# Side-chain changes in a minibinder against alkyl hydroperoxide reductase AhpD

The binder covers a mostly helical surface of alkyl hydroperoxide reductase AhpD from Pseudomonadota, where aromatic and methionine side chains lie beside a cluster of charged residues. All structures and binding effects described here are computed, and none is measured.

Target sequence: MNVHTTINHYESGAQIMTALQGVEATIAATGFDEKLHHLILLRASQINGCGFCVKMHTRDARKAGETNERLDHLIIWRHCDDFSEKEKLAFEWTEALTELNKEDQLSRLRQELKKHYSDQEISTLTAMVGMINLWNRIAISNH

Starting minibinder, 73 residues: MPAKKIAELIKEYQEGEEAFDELAEKIKKYVEENKLDPKKVLNSAADYYAEKYEGEGKKEIGDIIDFVMFRIQ

Computed backbone of the complex, before any changes:
Amino acid sequence: MNVHTTINHYESGAQIMTALQGVEATIAATGFDEKLHHLILLRASQINGCGFCVKMHTRDARKAGETNERLDHLIIWRHCDDFSEKEKLAFEWTEALTELNKEDQLSRLRQELKKHYSDQEISTLTAMVGMINLWNRIAISNH
Amino acid sequence: MPAKKIAELIKEYQEGEEAFDELAEKIKKYVEENKLDPKKVLNSAADYYAEKYEGEGKKEIGDIIDFVMFRIQ
Repeated sequence: MNVHTTINHYESGAQIMTALQGVEATIAATGFDEKLHHLILLRASQINGCGFCVKMHTRDARKAGETNERLDHLIIWRHCDDFSEKEKLAFEWTEALTELNKEDQLSRLRQELKKHYSDQEISTLTAMVGMINLWNRIAISNH
Repeated sequence: MPAKKIAELIKEYQEGEEAFDELAEKIKKYVEENKLDPKKVLNSAADYYAEKYEGEGKKEIGDIIDFVMFRIQ
């Protein structure tokens, strides 16, 4: 018998979970950079403080070919040379959409993203950030 | 005991460097080969894990079960 206050989402919200799985499959089918994708999920999970999520995305990134050095430095991506300009823009977008600070200048950041990403890639990236924040919240809601 | 076996697989994942997709695939295979009800056996594995083991991984068992269920359904 587990903790009586947790929600079994796959029992109580099965249709919602199925729909979310469909969104994930659609995102995967876009062909977005797989390694960057893992780093985006990891960065958002670090900000939101989901311990399981951080462990999972760290290991998945490593399986996809990510180095321990880049994983260790992700939390300080602004202050290291391990990441490209294209990658740093994606991390900045991830942080802006996770924290939702009113003072963020999203239009300027979006213009910088367009120099490196297609509109379809930016839409996918934005959806990825929304989805990881959703999964982080689902997990955290039972903590 | 199926719940014990799954709990042992989860403990190995927690203690090692295994990617989560690898754990999920091992559990899926075990469930299918033994014709188990995934919801029942995973809930029982979580209970076994929480009762048997101490440490950091115990706090994560609920998340692990939820996300395994996501991958194997």

In the starting model, binder Y13 and the loop after helix 1 hydrogen-bond through their backbone to target R59. Binder F20, in helix 2, rests against target F52 and M56. Binder helix 4 runs past target F52 and W135 toward Y10 and Q21. Each design is made from, and compared with, the best one so far, called the reference.

## F70->I

On this prediction, F70->I would make binding stronger. In helix 4, the phenylalanine lies against target Y10, Q21 and W135. Isoleucine instead meets target M17 and Q21 and keeps the backbone hydrogen bond to Q21, while binder F20 loses its backbone hydrogen bond to target D60. A compact, branched side chain may fit this patch more easily than a ring. This design becomes the reference.

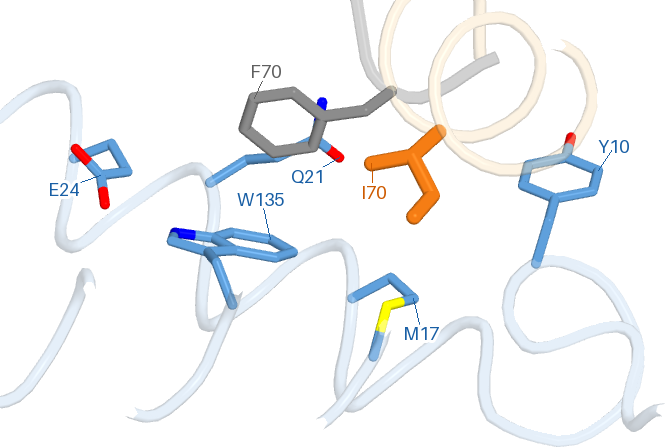
F70->I, with the old side chain in gray, the new one in orange and target residues, including Y10, M17, Q21 and W135, in blue. The close-ups each come from a single predicted structure, whose polar contacts are dashed; some don't hold up in repeat predictions, and the text doesn't count them.

## E17->N

When E17->N is introduced into the reference, predicted binding is weakened. This loop glutamate forms a salt bridge with target R62 in the starting model, but in the reference it only grazes target R59, as does asparagine. The contacts do not explain the loss, although removing a negative charge near these arginines may matter.

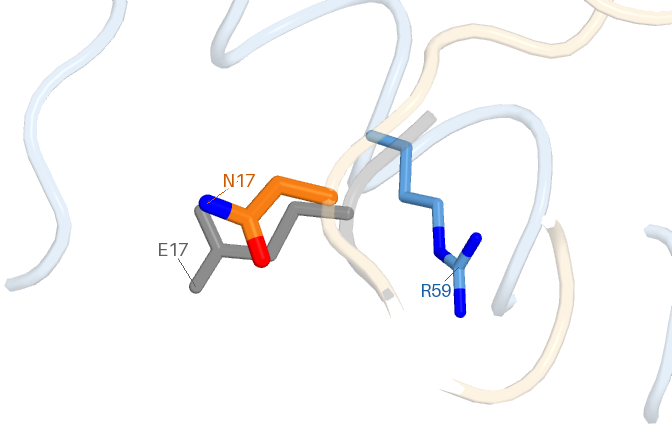
E17->N beside target R59.

## F20->L + F67->M

With F20->L + F67->M, computed affinity worsens. Leucine at binder position 20 keeps target M56 but loses F52. In helix 4, methionine at 67 keeps target F52 and W135 and exchanges A139 for M56. Binder N43 and I65 gain contact with target Y10, but other interactions disappear, including the salt bridge from binder K39 to target E11. The rings may cover this nonpolar surface better, though the design does not separate the changes.

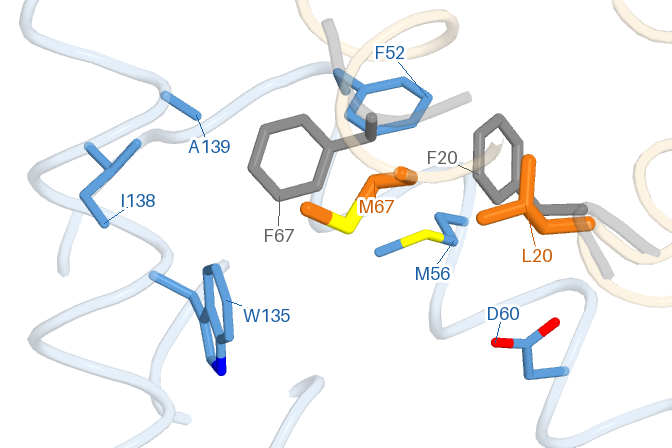
F20->L + F67->M among target F52, M56, W135 and A139.

## F67->V + Q73->F

The binder is modified through F67->V + Q73->F, and its expected affinity falls. Binder F67 spans target F52, W135 and A139, whereas the shorter valine reaches only F52. At the binder's C terminus, Q73 leans on target Y10, but phenylalanine finds no stable partner. Either loss of packing could contribute.

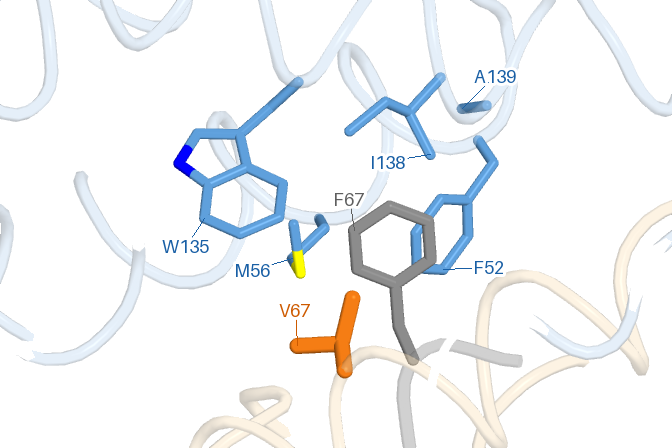
F67->V with target F52, M56, W135 and A139.

## F67->M

By itself, F67->M is predicted to make binding weaker. Methionine touches target F52 and M56 but gives up W135 and A139. A flexible chain probably substitutes poorly for a flat ring between the target's aromatic residues. This change could therefore account for the earlier result with F20->L, whose own effect remains unknown.

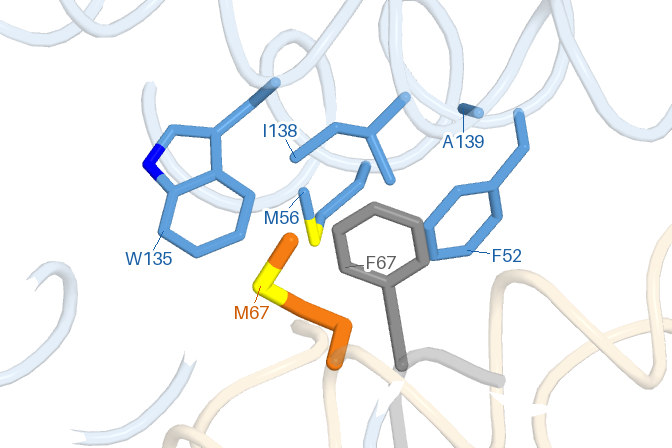
F67->M near target F52, M56, W135 and A139.

## I64->P

When I64->P enters the reference, modelled binding is weakened. Either side chain contacts target F52, but with proline, binder E60 loses its salt bridge to target K55 and binder D63 no longer lies against target H143. Proline lacks the amide hydrogen a helix uses, so it may distort this stretch of helix 4.

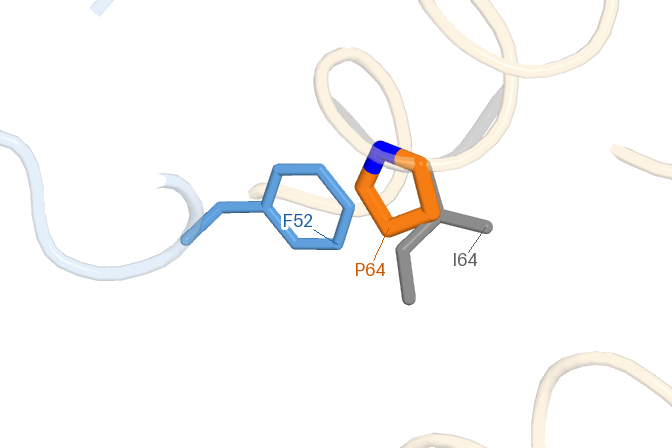
I64->P against target F52.

## A19->V

For A19->V, predicted affinity improves. The alanine, in the loop before helix 2, only brushes target R59, D60 and K63. Valine settles against R59 and K63, plausibly using the nonpolar stems of these long charged side chains. The gain comes despite lost packing of binder Y13 on target R59 and of binder I70 on target Q21. The change is carried forward.

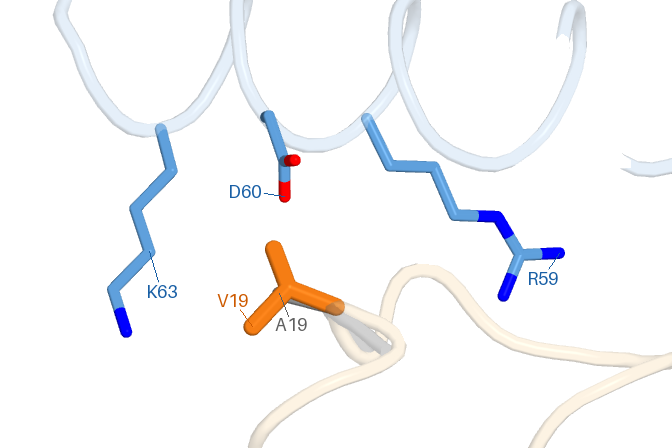
A19->V beside target R59, D60 and K63.

## V19->Y

Through V19->Y, the binder's computed affinity falls sharply. Where valine sits against target R59 and K63, the tyrosine design cannot be placed reliably, so no new contacts can be read. The ring may be too large for this site, and valine stays.

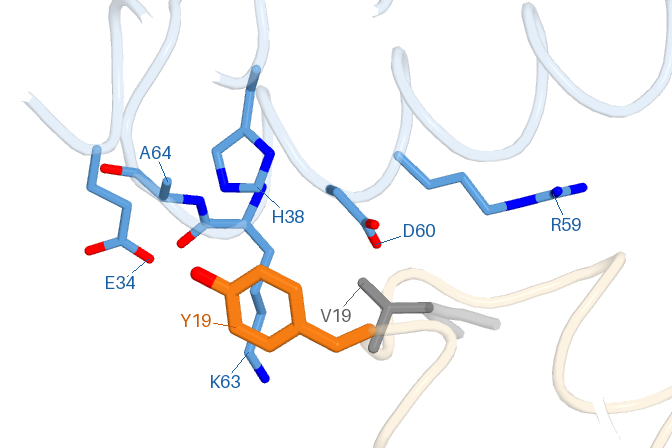
V19->Y with target E34, H38, R59, D60, K63 and A64.

## I70->R

On this prediction, I70->R would make binding much weaker. The reference isoleucine rests on target M17, and the arginine design has no dependable bound arrangement. A likely difficulty is accommodating a long, charged side chain on a largely nonpolar patch.

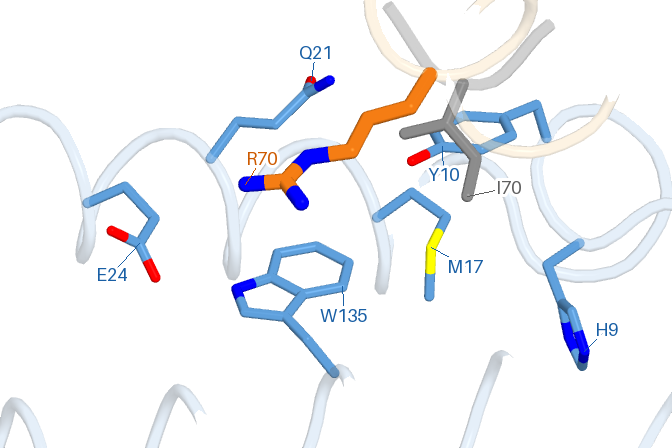
I70->R among target Y10, M17, Q21 and W135.

## I70->F

When I70->F restores the starting residue, predicted binding is greatly weakened. Isoleucine contacts target M17, whereas the position of the phenylalanine design on the target is uncertain. The direction agrees with the earlier preference for isoleucine. The size is unexplained, since this design differs from the start only by binder V19.

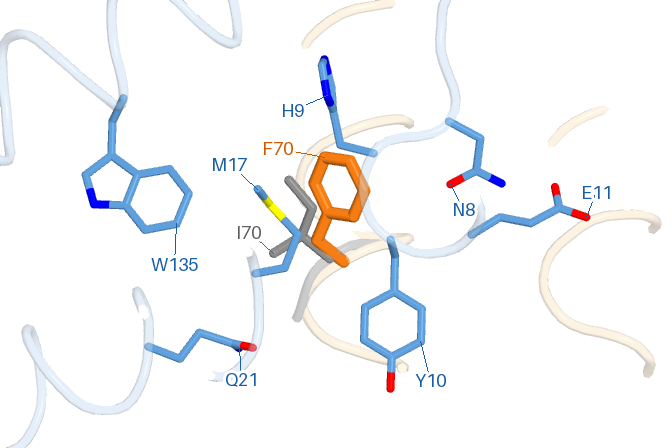
I70->F, laid onto the earlier design's pose, with target Y10, M17, Q21 and W135.

## M69->G

With M69->G, expected affinity improves. This helix 4 methionine makes only glancing contact with target N8 and Y10, and glycine scarcely reaches Y10. The neighbouring binder I70, however, gains packing against target Y10 and Q21, while binder Q73 leaves Y10. Removing the side chain may let the helix seat more closely. This design is the new reference.

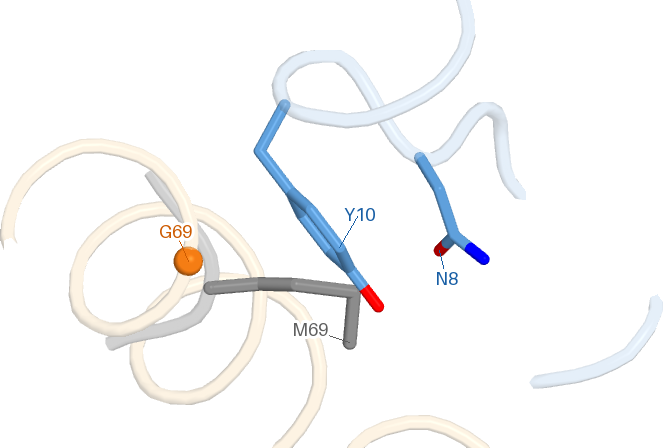
M69->G near target N8 and Y10.

## Y13->W

The binder is modified through Y13->W, and its predicted affinity holds steady. In helix 1, tyrosine lies against target K55, and tryptophan extends that packing to F52 and R59. The backbone hydrogen bond to target R59 persists. The broader contact brings no evident benefit, so tyrosine is retained.

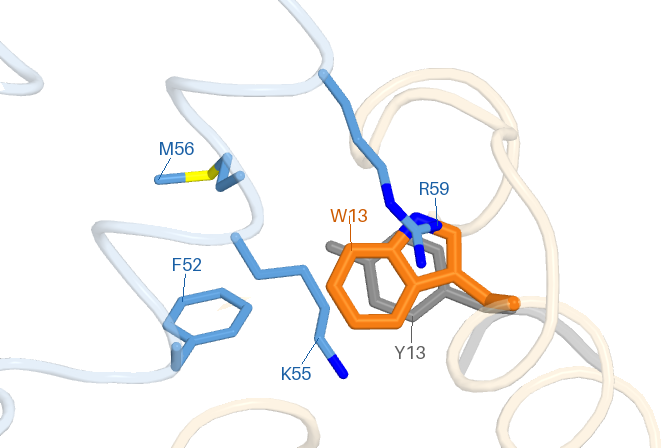
Y13->W with target F52, K55, M56 and R59.

## K59->E + D66->L

Together, K59->E + D66->L are predicted to make binding stronger. Both lie in helix 4. Binder K59 hardly reaches target M1, whereas glutamate rests against target H143 and hydrogen-bonds to it. Leucine at binder position 66 keeps the aspartate's packing on target H9 but forfeits its hydrogen bonds to the H9 backbone and to N142. Elsewhere, binder K39 gains target Y10, and binder Y13 leaves target K55.

A carboxylate is a suitable partner for histidine, and leucine is cheaper to bury than aspartate, so either change could be responsible. Both are carried forward.

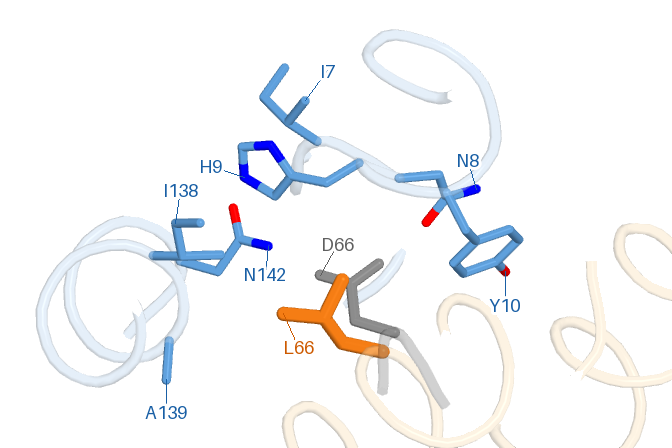
D66->L among target H9, Y10, I138 and N142.

## E17->D + I70->M

When E17->D + I70->M is introduced, modelled binding is weakened. Binder position 17 stays at the fringe of the interface, near target R59. Methionine at 70 keeps target Y10 and M17, reaches W135, and replaces packing on Q21 with a backbone hydrogen bond. The salt bridge from binder E22 to target K63 also disappears. This design alone cannot assign the cost to either change.

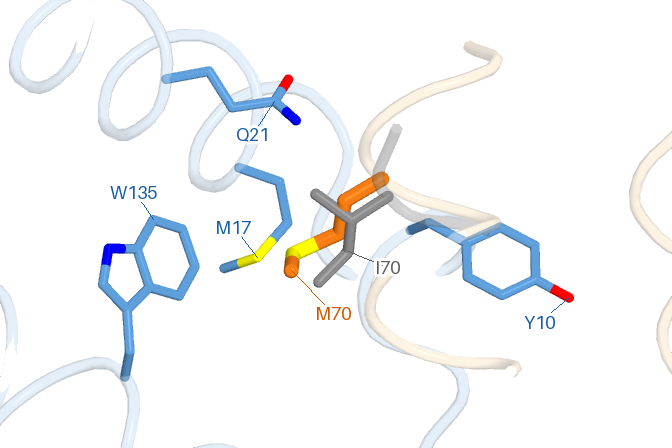
I70->M with target Y10, M17, Q21 and W135.

## I70->M

For I70->M alone, computed affinity also worsens. Isoleucine's packing on target Y10, M17 and Q21 gives way to contact with W135 and backbone hydrogen bonds to Y10 and Q21. Binder L66 loses target H9, and binder F67 loses target A139, suggesting that the longer side chain shifts helix 4. Methionine is thus unfavorable even without E17->D.

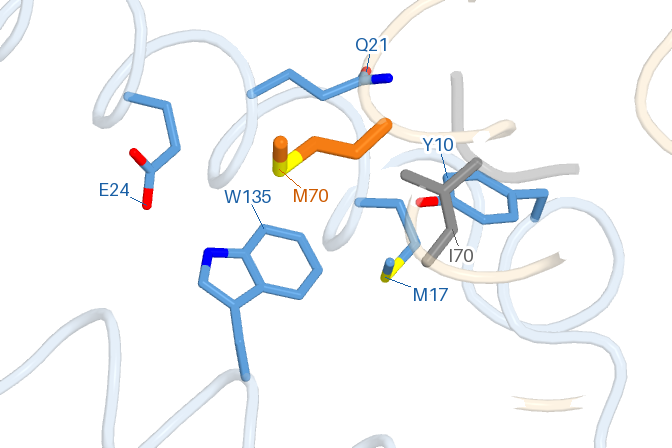
I70->M beside target Y10, M17, Q21, E24 and W135.

## I64->F

Through I64->F, the binder's expected affinity falls. Phenylalanine contacts target F52 just as isoleucine does, and binder L66 gains target Y10, so the contacts offer no clear explanation. Taken with proline, the result suggests that the site favors a moderately sized side chain compatible with a helix.

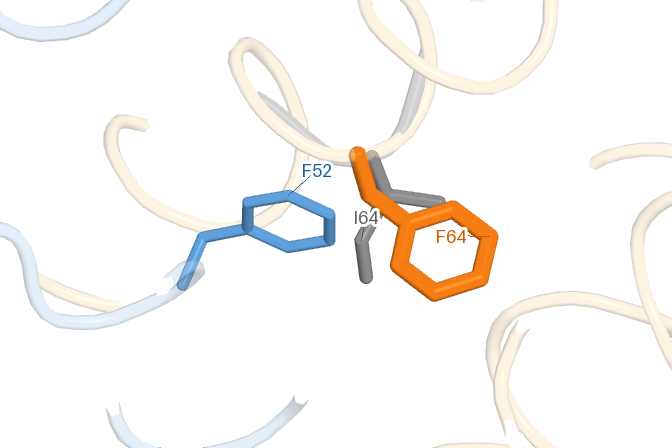
I64->F against target F52.

## L66->F

On this prediction, L66->F would make binding weaker. Leucine meets target H9, and the ring additionally reaches M17, W135 and I138. Meanwhile, binder E22 loses its salt bridge to target K63. The extra bulk may tilt the binder, widening local contact at the expense of the overall fit.

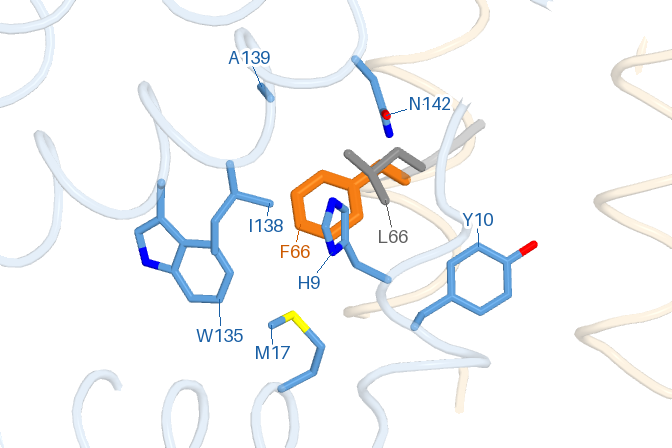
L66->F among target H9, M17, W135 and I138.

## K39->L

When K39->L is introduced into the reference, predicted binding is essentially unchanged. At this helix 3 position, lysine and leucine each lie against target Y10 and E11, which suggests that the charge matters little here. Lysine is retained.

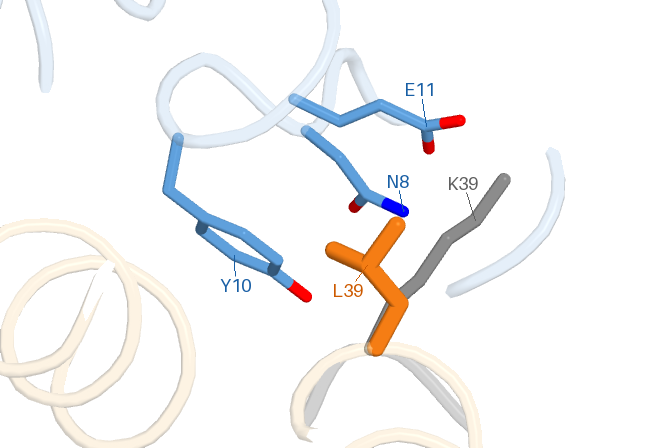
K39->L near target N8, Y10 and E11.

## A19->V + K59->E + D66->L + M69->G + F70->I

The best design combines these retained changes. It is predicted to bind far better than the start, and its interface is modelled with confidence.

Final sequence: MPAKKIAELIKEYQEGEEVFDELAEKIKKYVEENKLDPKKVLNSAADYYAEKYEGEGKEEIGDIILFVGIRIQ

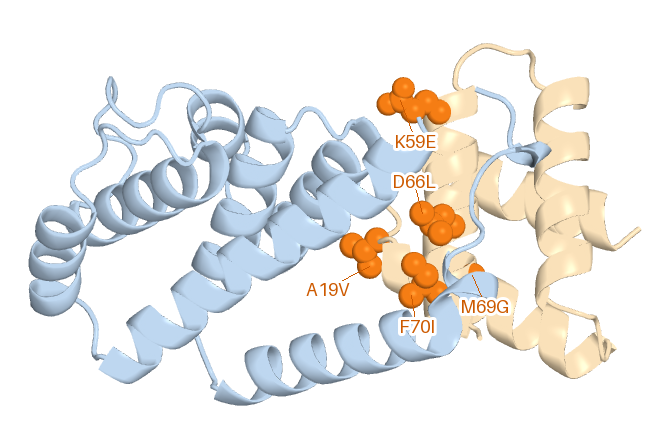
The whole final complex, with the target in pale blue, the binder in pale orange and side chains that differ from the start as orange spheres.

The predictions favor a binder whose helix 4 carries closely fitted nonpolar side chains: isoleucine at 64 against target F52, phenylalanine at 67 across target F52, W135 and A139, and isoleucine at 70 against target Y10, M17 and Q21. Glycine is preferred to methionine at binder position 69. Binder E59 and L66 are favored as a pair, meeting target H143 and H9 respectively. Binder F20 adds cover over target F52 and M56, although it is never changed alone.

On the target's basic patch, the favored design offers backbone hydrogen bonds to R59 and a small branched residue, binder V19, against R59 and K63. Binder E22 and E60 form salt bridges with target K63 and K55, and glutamate is best kept at binder position 17.

The predictions disfavor tyrosine at binder position 19, proline or phenylalanine at 64, phenylalanine at 66, loss of the ring at 67, and arginine, phenylalanine or methionine at 70. On this surface, they reward side chains of the right size and shape over those that simply reach more of the target.